# A nanobody against a UPF0033 domain-containing protein

The target is a UPF0033 domain-containing protein from a Gammaproteobacteria bacterium.

Target sequence: MVNKYLNATNLVCPLPLLKTKLSLSGLKSGEILEVTATDPTSWDDFASYAKISGNKLLNAVKLEDIFVYTIEKK

Starting nanobody, numbered sequentially along the chain: QVQLVESGGRLVQTGGSLRLSCAASGDVDSIVIVGWFRQAPGKEREFVAAIVRRSGLTYYADSVAGRFTISRDNAKNTVALQMNSLKPEDTAIYYCAAYVSLPSGGTEEYWGQGTQVTVSS

The two are predicted to dock like this:
Amino acid sequence: MVNKYLNATNLVCPLPLLKTKLSLSGLKSGEILEVTATDPTSWDDFASYAKISGNKLLNAVKLEDIFVYTIEKK
Amino acid sequence: QVQLVESGGRLVQTGGSLRLSCAASGDVDSIVIVGWFRQAPGKEREFVAAIVRRSGLTYYADSVAGRFTISRDNAKNTVALQMNSLKPEDTAIYYCAAYVSLPSGGTEEYWGQGTQVTVSS
């Protein structure tokens, strides 16, 4: 179940991740954020962010320049 | 397991319009992205348009932007491709694809059998 959606398309580093951090700050532990981005640098950025922050990257799917991330707030 | 069936392909005149449909069945809740691809004779399969199932966000190849519209109806588990201002170069077999999240963290992709679109000059 997704609790919040973030449209980060047509944004470039560092904006997709910054907006993701802001969206997650408004969520309770265990709540789920789905983020859509078009910047290919987000692929490594989101993986690194999840590892460092403790938020769980439950899924990452890409097709062309569309990247969809599912993140569980710690 | 996801099954996809495309429909709506036919012969149309240059400048005409056509609407394709992709019906999904099986584990449809696992679908993250649905895309349309096309393959013309003698060419590699190319991306046309995609939609994120839950958010409804869309993305288009430059060659179809402004002419094609992808949409979804989650209640019916269908995705449509509205094709306007058709050109002979749009002639192709059109395929629907679903990109599915796995519990293990990987992804799988499922493909339909294709529907033929022919645009006459």

Every structure here is computed, and every effect on binding is a prediction from a modelled interface, not a measurement.

## The binder's CDR1 and CDR2

We begin with I33E, L57Y and S101T, one mutation in each CDR, and the variant ranks far worse than the starting design. The binder's Ile33 lies against the target's Val61, Leu63 and Val68, its Leu57 against Asn7 and Thr36, and its Ser101 against Asn59. The variant has no reliable pose. Burying glutamate among hydrocarbon side chains is a plausible cause, though we cannot separate the mutations.

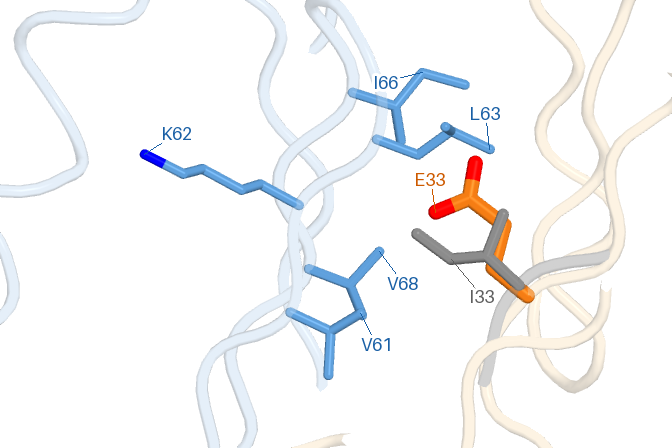
I33E laid onto the earlier pose, with the old side chain gray, the new one orange, and target residues including Val61, Leu63 and Val68 blue. Dashes in these pictures mark polar contacts in a single prediction; the text goes by what most predictions agree on, which may be fewer bonds.

With V32M in CDR1 and S55R in CDR2, the predicted effect is strongly negative. The binder's Val32 rests on the target's Val61 and Val68, and its Ser55 on the target's Tyr5. Both replacements are longer and may not fit, and the variant cannot be placed with confidence.

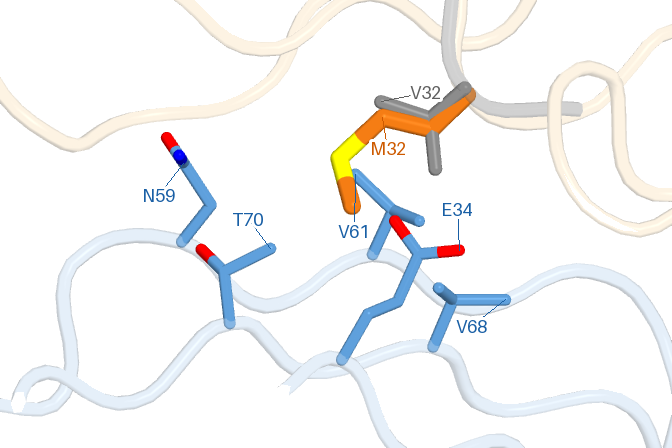
V32M beside the target's Val61 and Val68.

The pair I33F and S55V also scores far below the start, with no dependable pose. Phenylalanine keeps binder position 33 hydrophobic, but its rigid ring may suit the patch poorly. Alternatively, the branched valine may crowd the target's Tyr5.

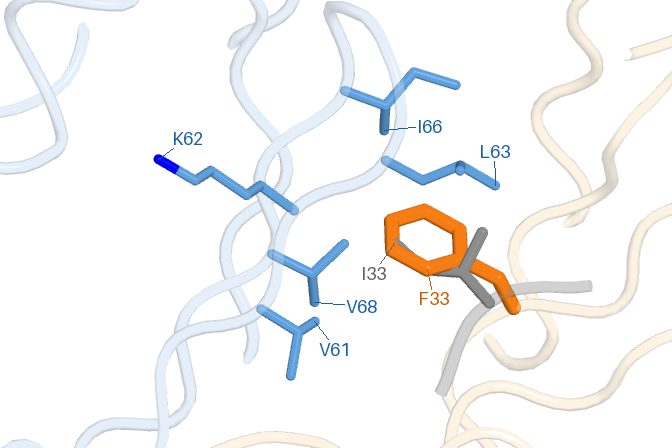
I33F among the target's Val61, Leu63 and Val68.

## Across the target's strands

G35D in CDR1 with V52T in CDR2 is predicted to be highly deleterious. The binder's Gly35 only grazes the target's Leu63, while its Val52 sits on the target's Ile66 and Val68. No trustworthy pose emerges, perhaps because both mutations bring polar groups to a greasy surface.

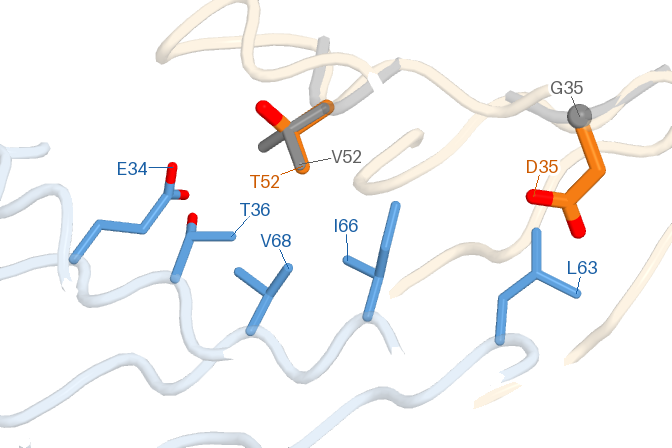
V52T and G35D laid onto the earlier pose, near the target's Leu63, Ile66 and Val68.

Next come S101A and L102V in CDR3, and the modelled interface improves. The binder's Ala101 meets the target's Asn59 as serine did, and Val102 just brushes it as leucine did. The binder's Tyr59 even loses its hydrogen bond to the target's Asp65, so the contacts do not explain the gain. This variant becomes the running best.

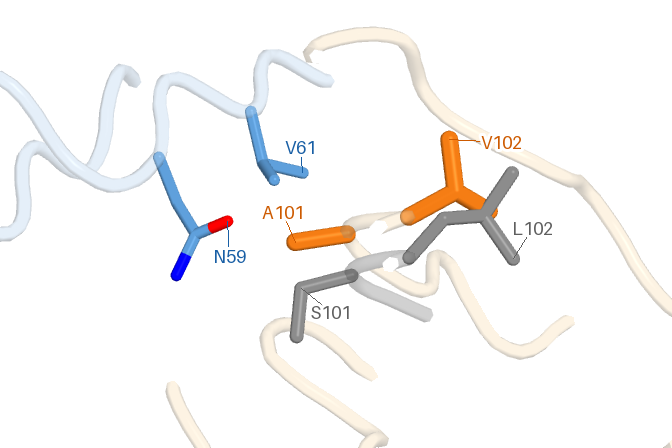
S101A and L102V near the target's Asn59 and Val61.

Adding G35Y in CDR1 and S55R and L57F in CDR2 gives a variant that ranks far worse and has no credible pose. The binder's side chains grow beside the target's Leu63, Tyr5, and Asn7 and Thr36, respectively. Crowding is a reasonable guess, though we cannot say where.

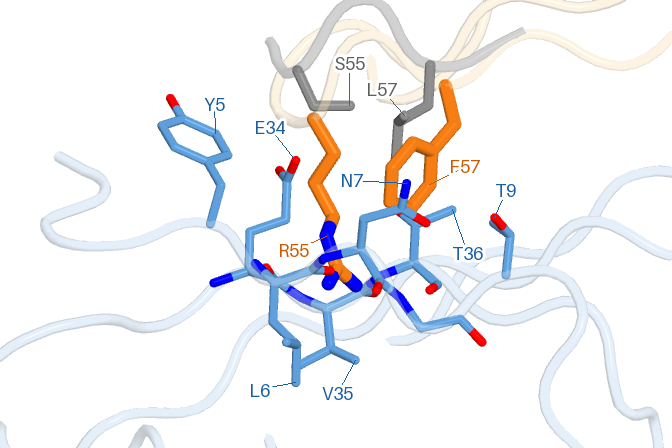
L57F and S55R laid onto the earlier pose, by the target's Tyr5, Asn7 and Thr36.

For I33Q in CDR1 with A50F and V52Y in CDR2, the modelled interface deteriorates sharply, leaving the pose uncertain. A polar amide replaces the binder's Ile33, which in the running best also reaches the target's Lys62. Large rings replace the binder's Ala50, near the target's Leu63, and Val52, on the target's Ile66 and Val68. Any of these could disrupt a close hydrophobic fit.

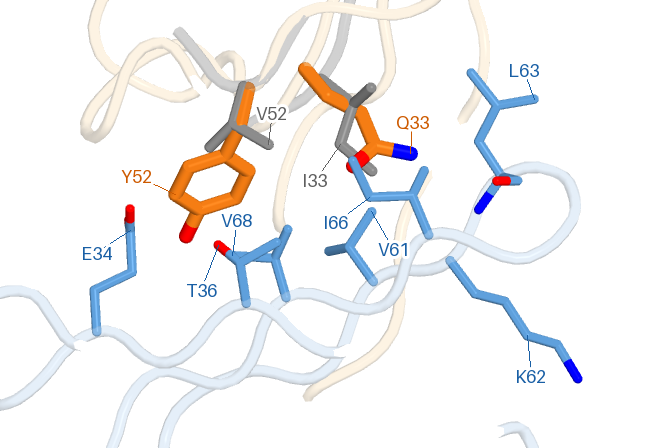
I33Q and V52Y laid onto the earlier pose, over the target's Val61, Leu63, Ile66 and Val68.

The CDR3 mutations Y99V and T107S are predicted to be beneficial. The binder's Tyr99 leans only on the target's Leu63, whereas Val99 touches both Val61 and Leu63. The binder's Ser107 settles against the target's Val61, which threonine only skims in the running best. Elsewhere, the binder's Tyr59 shifts from the target's Asp65 to Ile66, and framework Phe47 leaves the target's Leu63. Smaller side chains may let CDR3 sit more snugly, and we carry both forward.

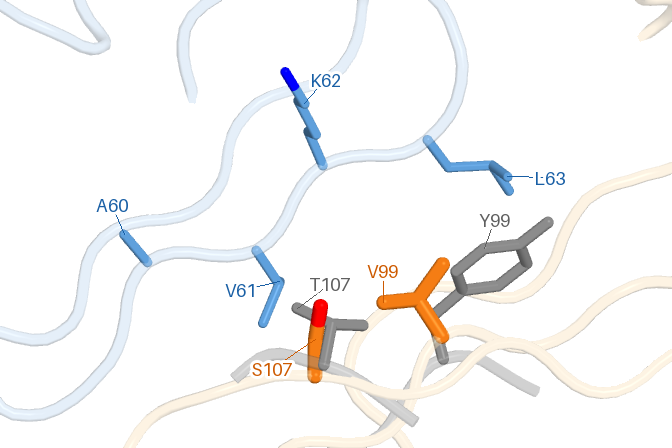
Y99V and T107S by the target's Val61 and Leu63.

I33D in CDR1 with A50I in CDR2 scores far below this running best and yields no convincing pose. Aspartate puts a charge where the binder's Ile33 covers the target's hydrophobic patch, which is probably costly. Isoleucine also adds bulk where the binder's Ala50 lightly touches the target's Ile66.

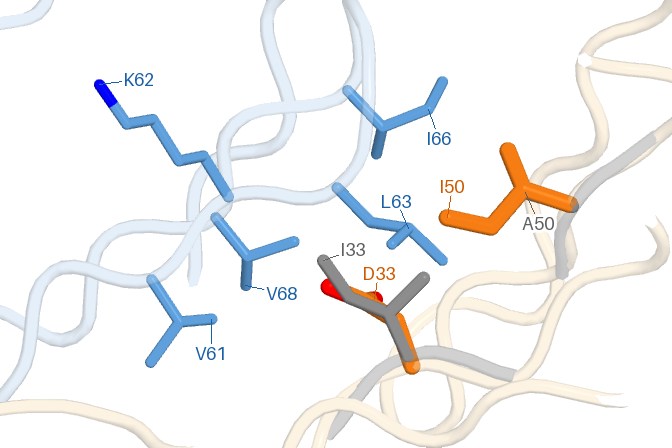
I33D and A50I laid onto the earlier pose, near the target's Val61, Leu63 and Ile66.

## The hydrophobic patch and its rim

The predicted effect of I33N with S55G is strongly negative, and the pose is unresolved. Asparagine is neutral but still polar against the target's Val61, Leu63 and Val68, while glycine removes the side chain that meets the target's Tyr5. Every replacement of the binder's Ile33 so far accompanies a large drop, which suggests it matters, although it never changes alone.

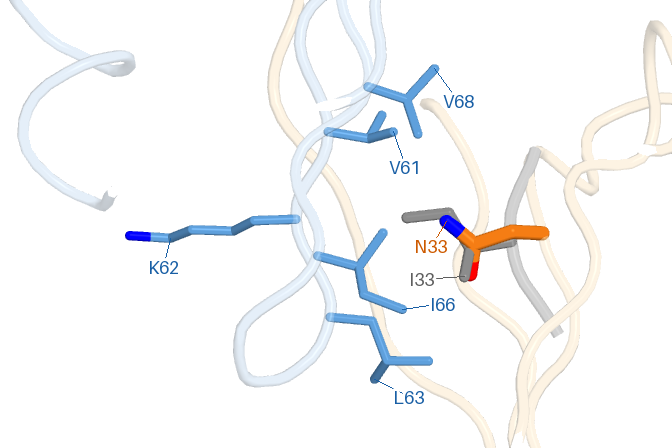
I33N facing the target's Val61, Leu63 and Val68.

A variant with V102Y, G106S and E109K, all in CDR3, ranks better. The binder's Val102 has no stable contact, but Tyr102 makes a backbone hydrogen bond to the target's Asn59. Binder position 106 has no lasting contact before or after. The binder's Glu109 only grazes the target's Lys62 and Leu63, whereas Lys109 lies along Leu63, probably using its hydrocarbon stem.

Elsewhere, the binder's Val52 and Tyr59 gain contact with the target's Ile66 and Asp65, respectively, and its Ser107 leaves the target's Val61. We cannot credit any one mutation, and all three enter the running best.

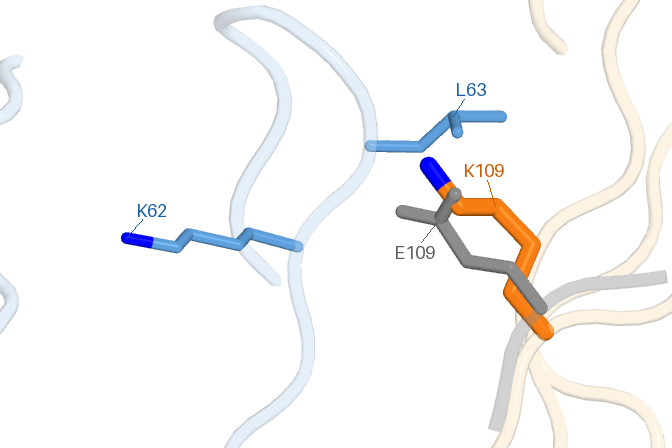
E109K beside the target's Lys62 and Leu63.

With V52P in CDR2 and G105P in CDR3, the modelled interface deteriorates badly. The binder's Pro52 keeps the target's Ile66 but trades Val68 for Thr36, and Pro105 loses glycine's faint contact with the target's Leu58 and Asn59. CDR2 gains contacts, including a hydrogen bond from Arg54 to the target's Tyr5, but the binder's Val32 and Ile33 both lose the target's Val61. The rigid prolines may shift the binder off that part of the patch.

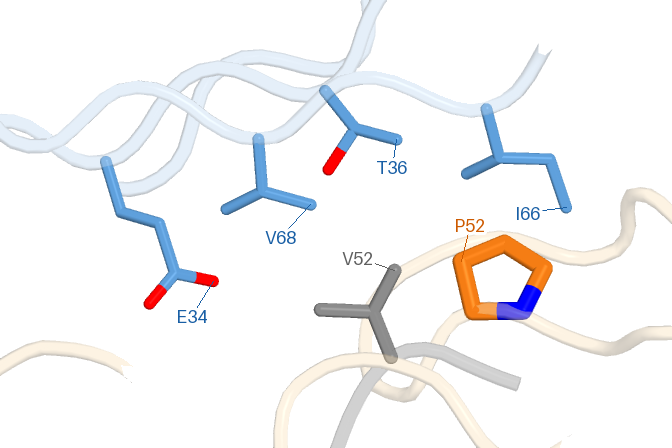
V52P among the target's Thr36, Ile66 and Val68.

## Around binder position 99

V28I in CDR1 with V99Y and A101T in CDR3 ranks far worse. Binder position 28 makes no persistent contact either way. The binder's Tyr99 keeps the target's Leu63 but gives up Val61. Its Thr101 still meets the target's Asn59, yet the backbone hydrogen bond from the binder's Tyr102 disappears. Larger side chains may be displacing CDR3.

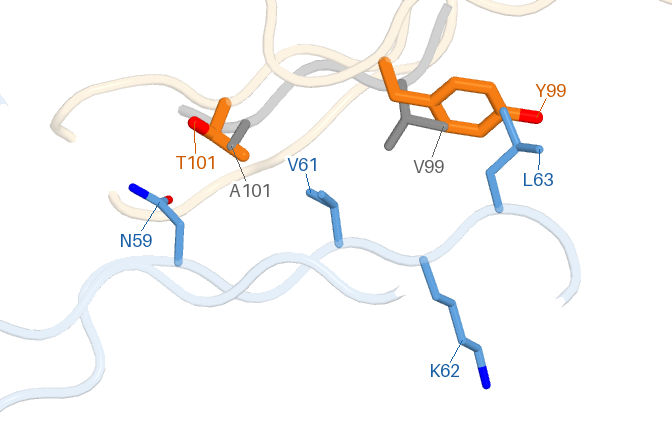
V99Y and A101T near the target's Asn59, Val61 and Leu63.

V34L in CDR1 with V99L in CDR3 is predicted to be deleterious, though less severely. The binder's Leu34 loses valine's marginal contact with the target's Leu63, and its Leu99 touches the target's Val61 and Lys62 instead of Val61 and Leu63. Both mutations are hydrophobic, so shape is the likelier problem.

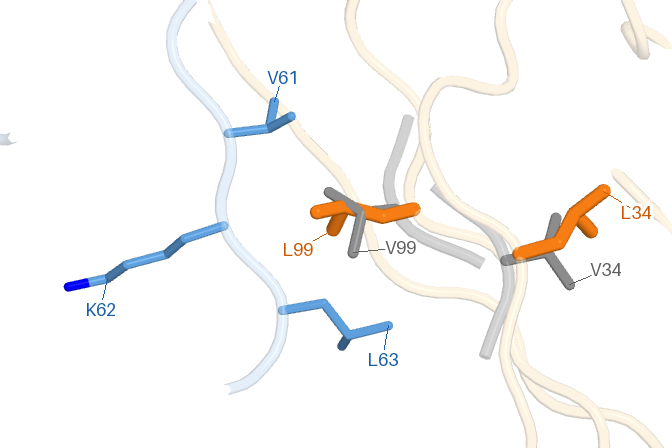
V99L and V34L near the target's Val61, Lys62 and Leu63.

V99Y, A101S and Y102L restore three starting CDR3 residues, and the variant scores far below the running best. The binder's Tyr99 again misses the target's Val61. Its Ser101 stays against the target's Asn59, but Leu102 only brushes that residue, without the backbone hydrogen bond. The binder's Ile33 also loses the target's Lys62 and Ile66, and new contacts from its Phe47 and Ala50 to the target's Leu63 apparently do not compensate.

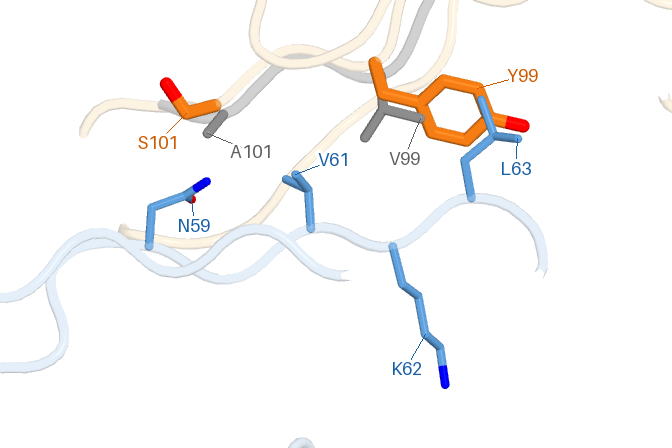
V99Y and A101S by the target's Asn59, Val61 and Leu63.

Pairing V99Y with S104D, also in CDR3, has a large negative predicted effect. Binder position 104 has no steady contact as either residue, which casts suspicion on the tyrosine without isolating it. Here Tyr99 touches both Val61 and Leu63 of the target, so losing Val61 cannot be the general explanation. The binder's Ile33 loses the target's Ile66, hinting that the ring unsettles neighboring packing.

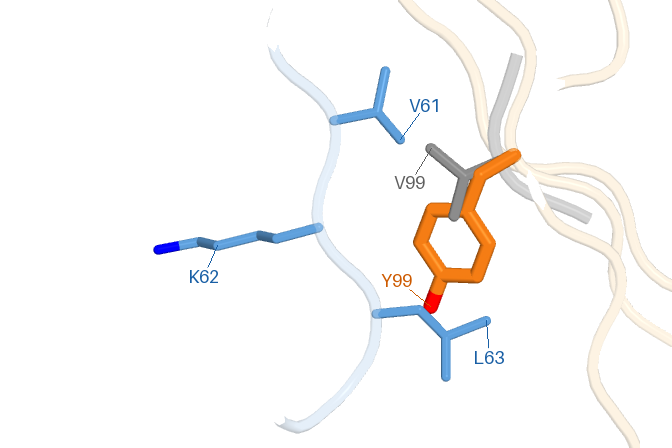
V99Y against the target's Val61 and Leu63.

## CDR2 and the target's loops

Y59R in CDR2 with G105A in CDR3 is predicted to be neutral, and the running best stays. The binder's Tyr59 contacts the target's Thr38 and Ile66 and hydrogen bonds to Asp65. Arginine keeps the first two contacts, forms a salt bridge with Asp65 and adds a hydrogen bond to the target's Asn10. The binder's Ala105 skims the target's Leu58 and Asn59 as glycine does, while its Tyr102 loses the backbone hydrogen bond. Gains and losses may cancel.

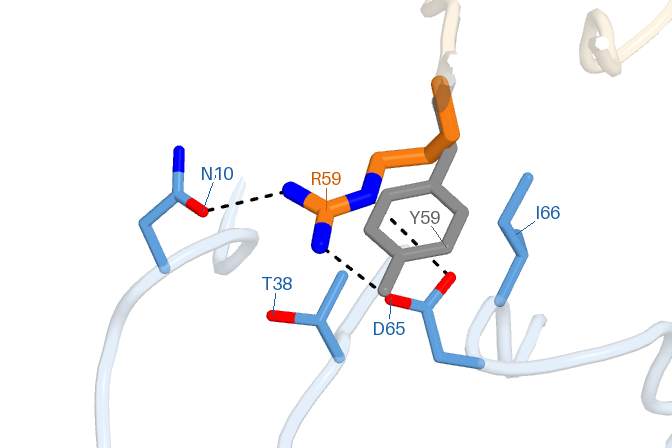
Y59R with the target's Asn10, Thr38, Asp65 and Ile66.

## The whole interface

The overall best design carries Y99V, S101A, L102Y, G106S, T107S and E109K, all in CDR3. It ranks far better than the start, and its interface is predicted with confidence.

Final sequence: QVQLVESGGRLVQTGGSLRLSCAASGDVDSIVIVGWFRQAPGKEREFVAAIVRRSGLTYYADSVAGRFTISRDNAKNTVALQMNSLKPEDTAIYYCAAVVAYPSGSSEKYWGQGTQVTVSS

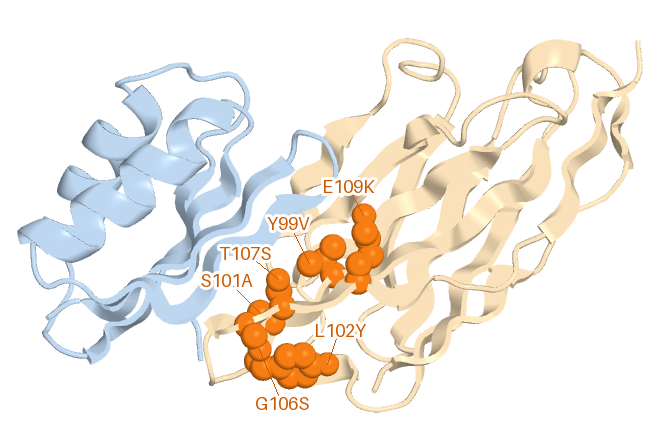
The final complex, with the target pale blue, the binder pale orange, and side chains that differ from the start as orange spheres.

## What this target wants

The predictions favor compact, branched hydrophobic side chains over the target's Val61, Leu63, Ile66 and Val68. The binder supplies these with Val32, Ile33, Val52 and Val99, supported at Leu63 by framework Phe37 and by Lys109.

At the rim, they favor a small residue at binder position 101 beside the target's Asn59, with Tyr102 offering a backbone hydrogen bond. Binder position 59 appears to accept tyrosine or arginine, both able to pair with the target's Asp65. The best design also keeps the salt bridge from its Arg54 to the target's Glu34, its Ser55 against the target's Tyr5, and its Leu57 against the target's Asn7 and Thr36.

Because every variant combines mutations, the warnings are inferences. The predictions disfavor charged, polar or aromatic replacements for the binder's Ile33, extra bulk at binder positions 35, 50, 55 and 99, and prolines introduced together at 52 and 105.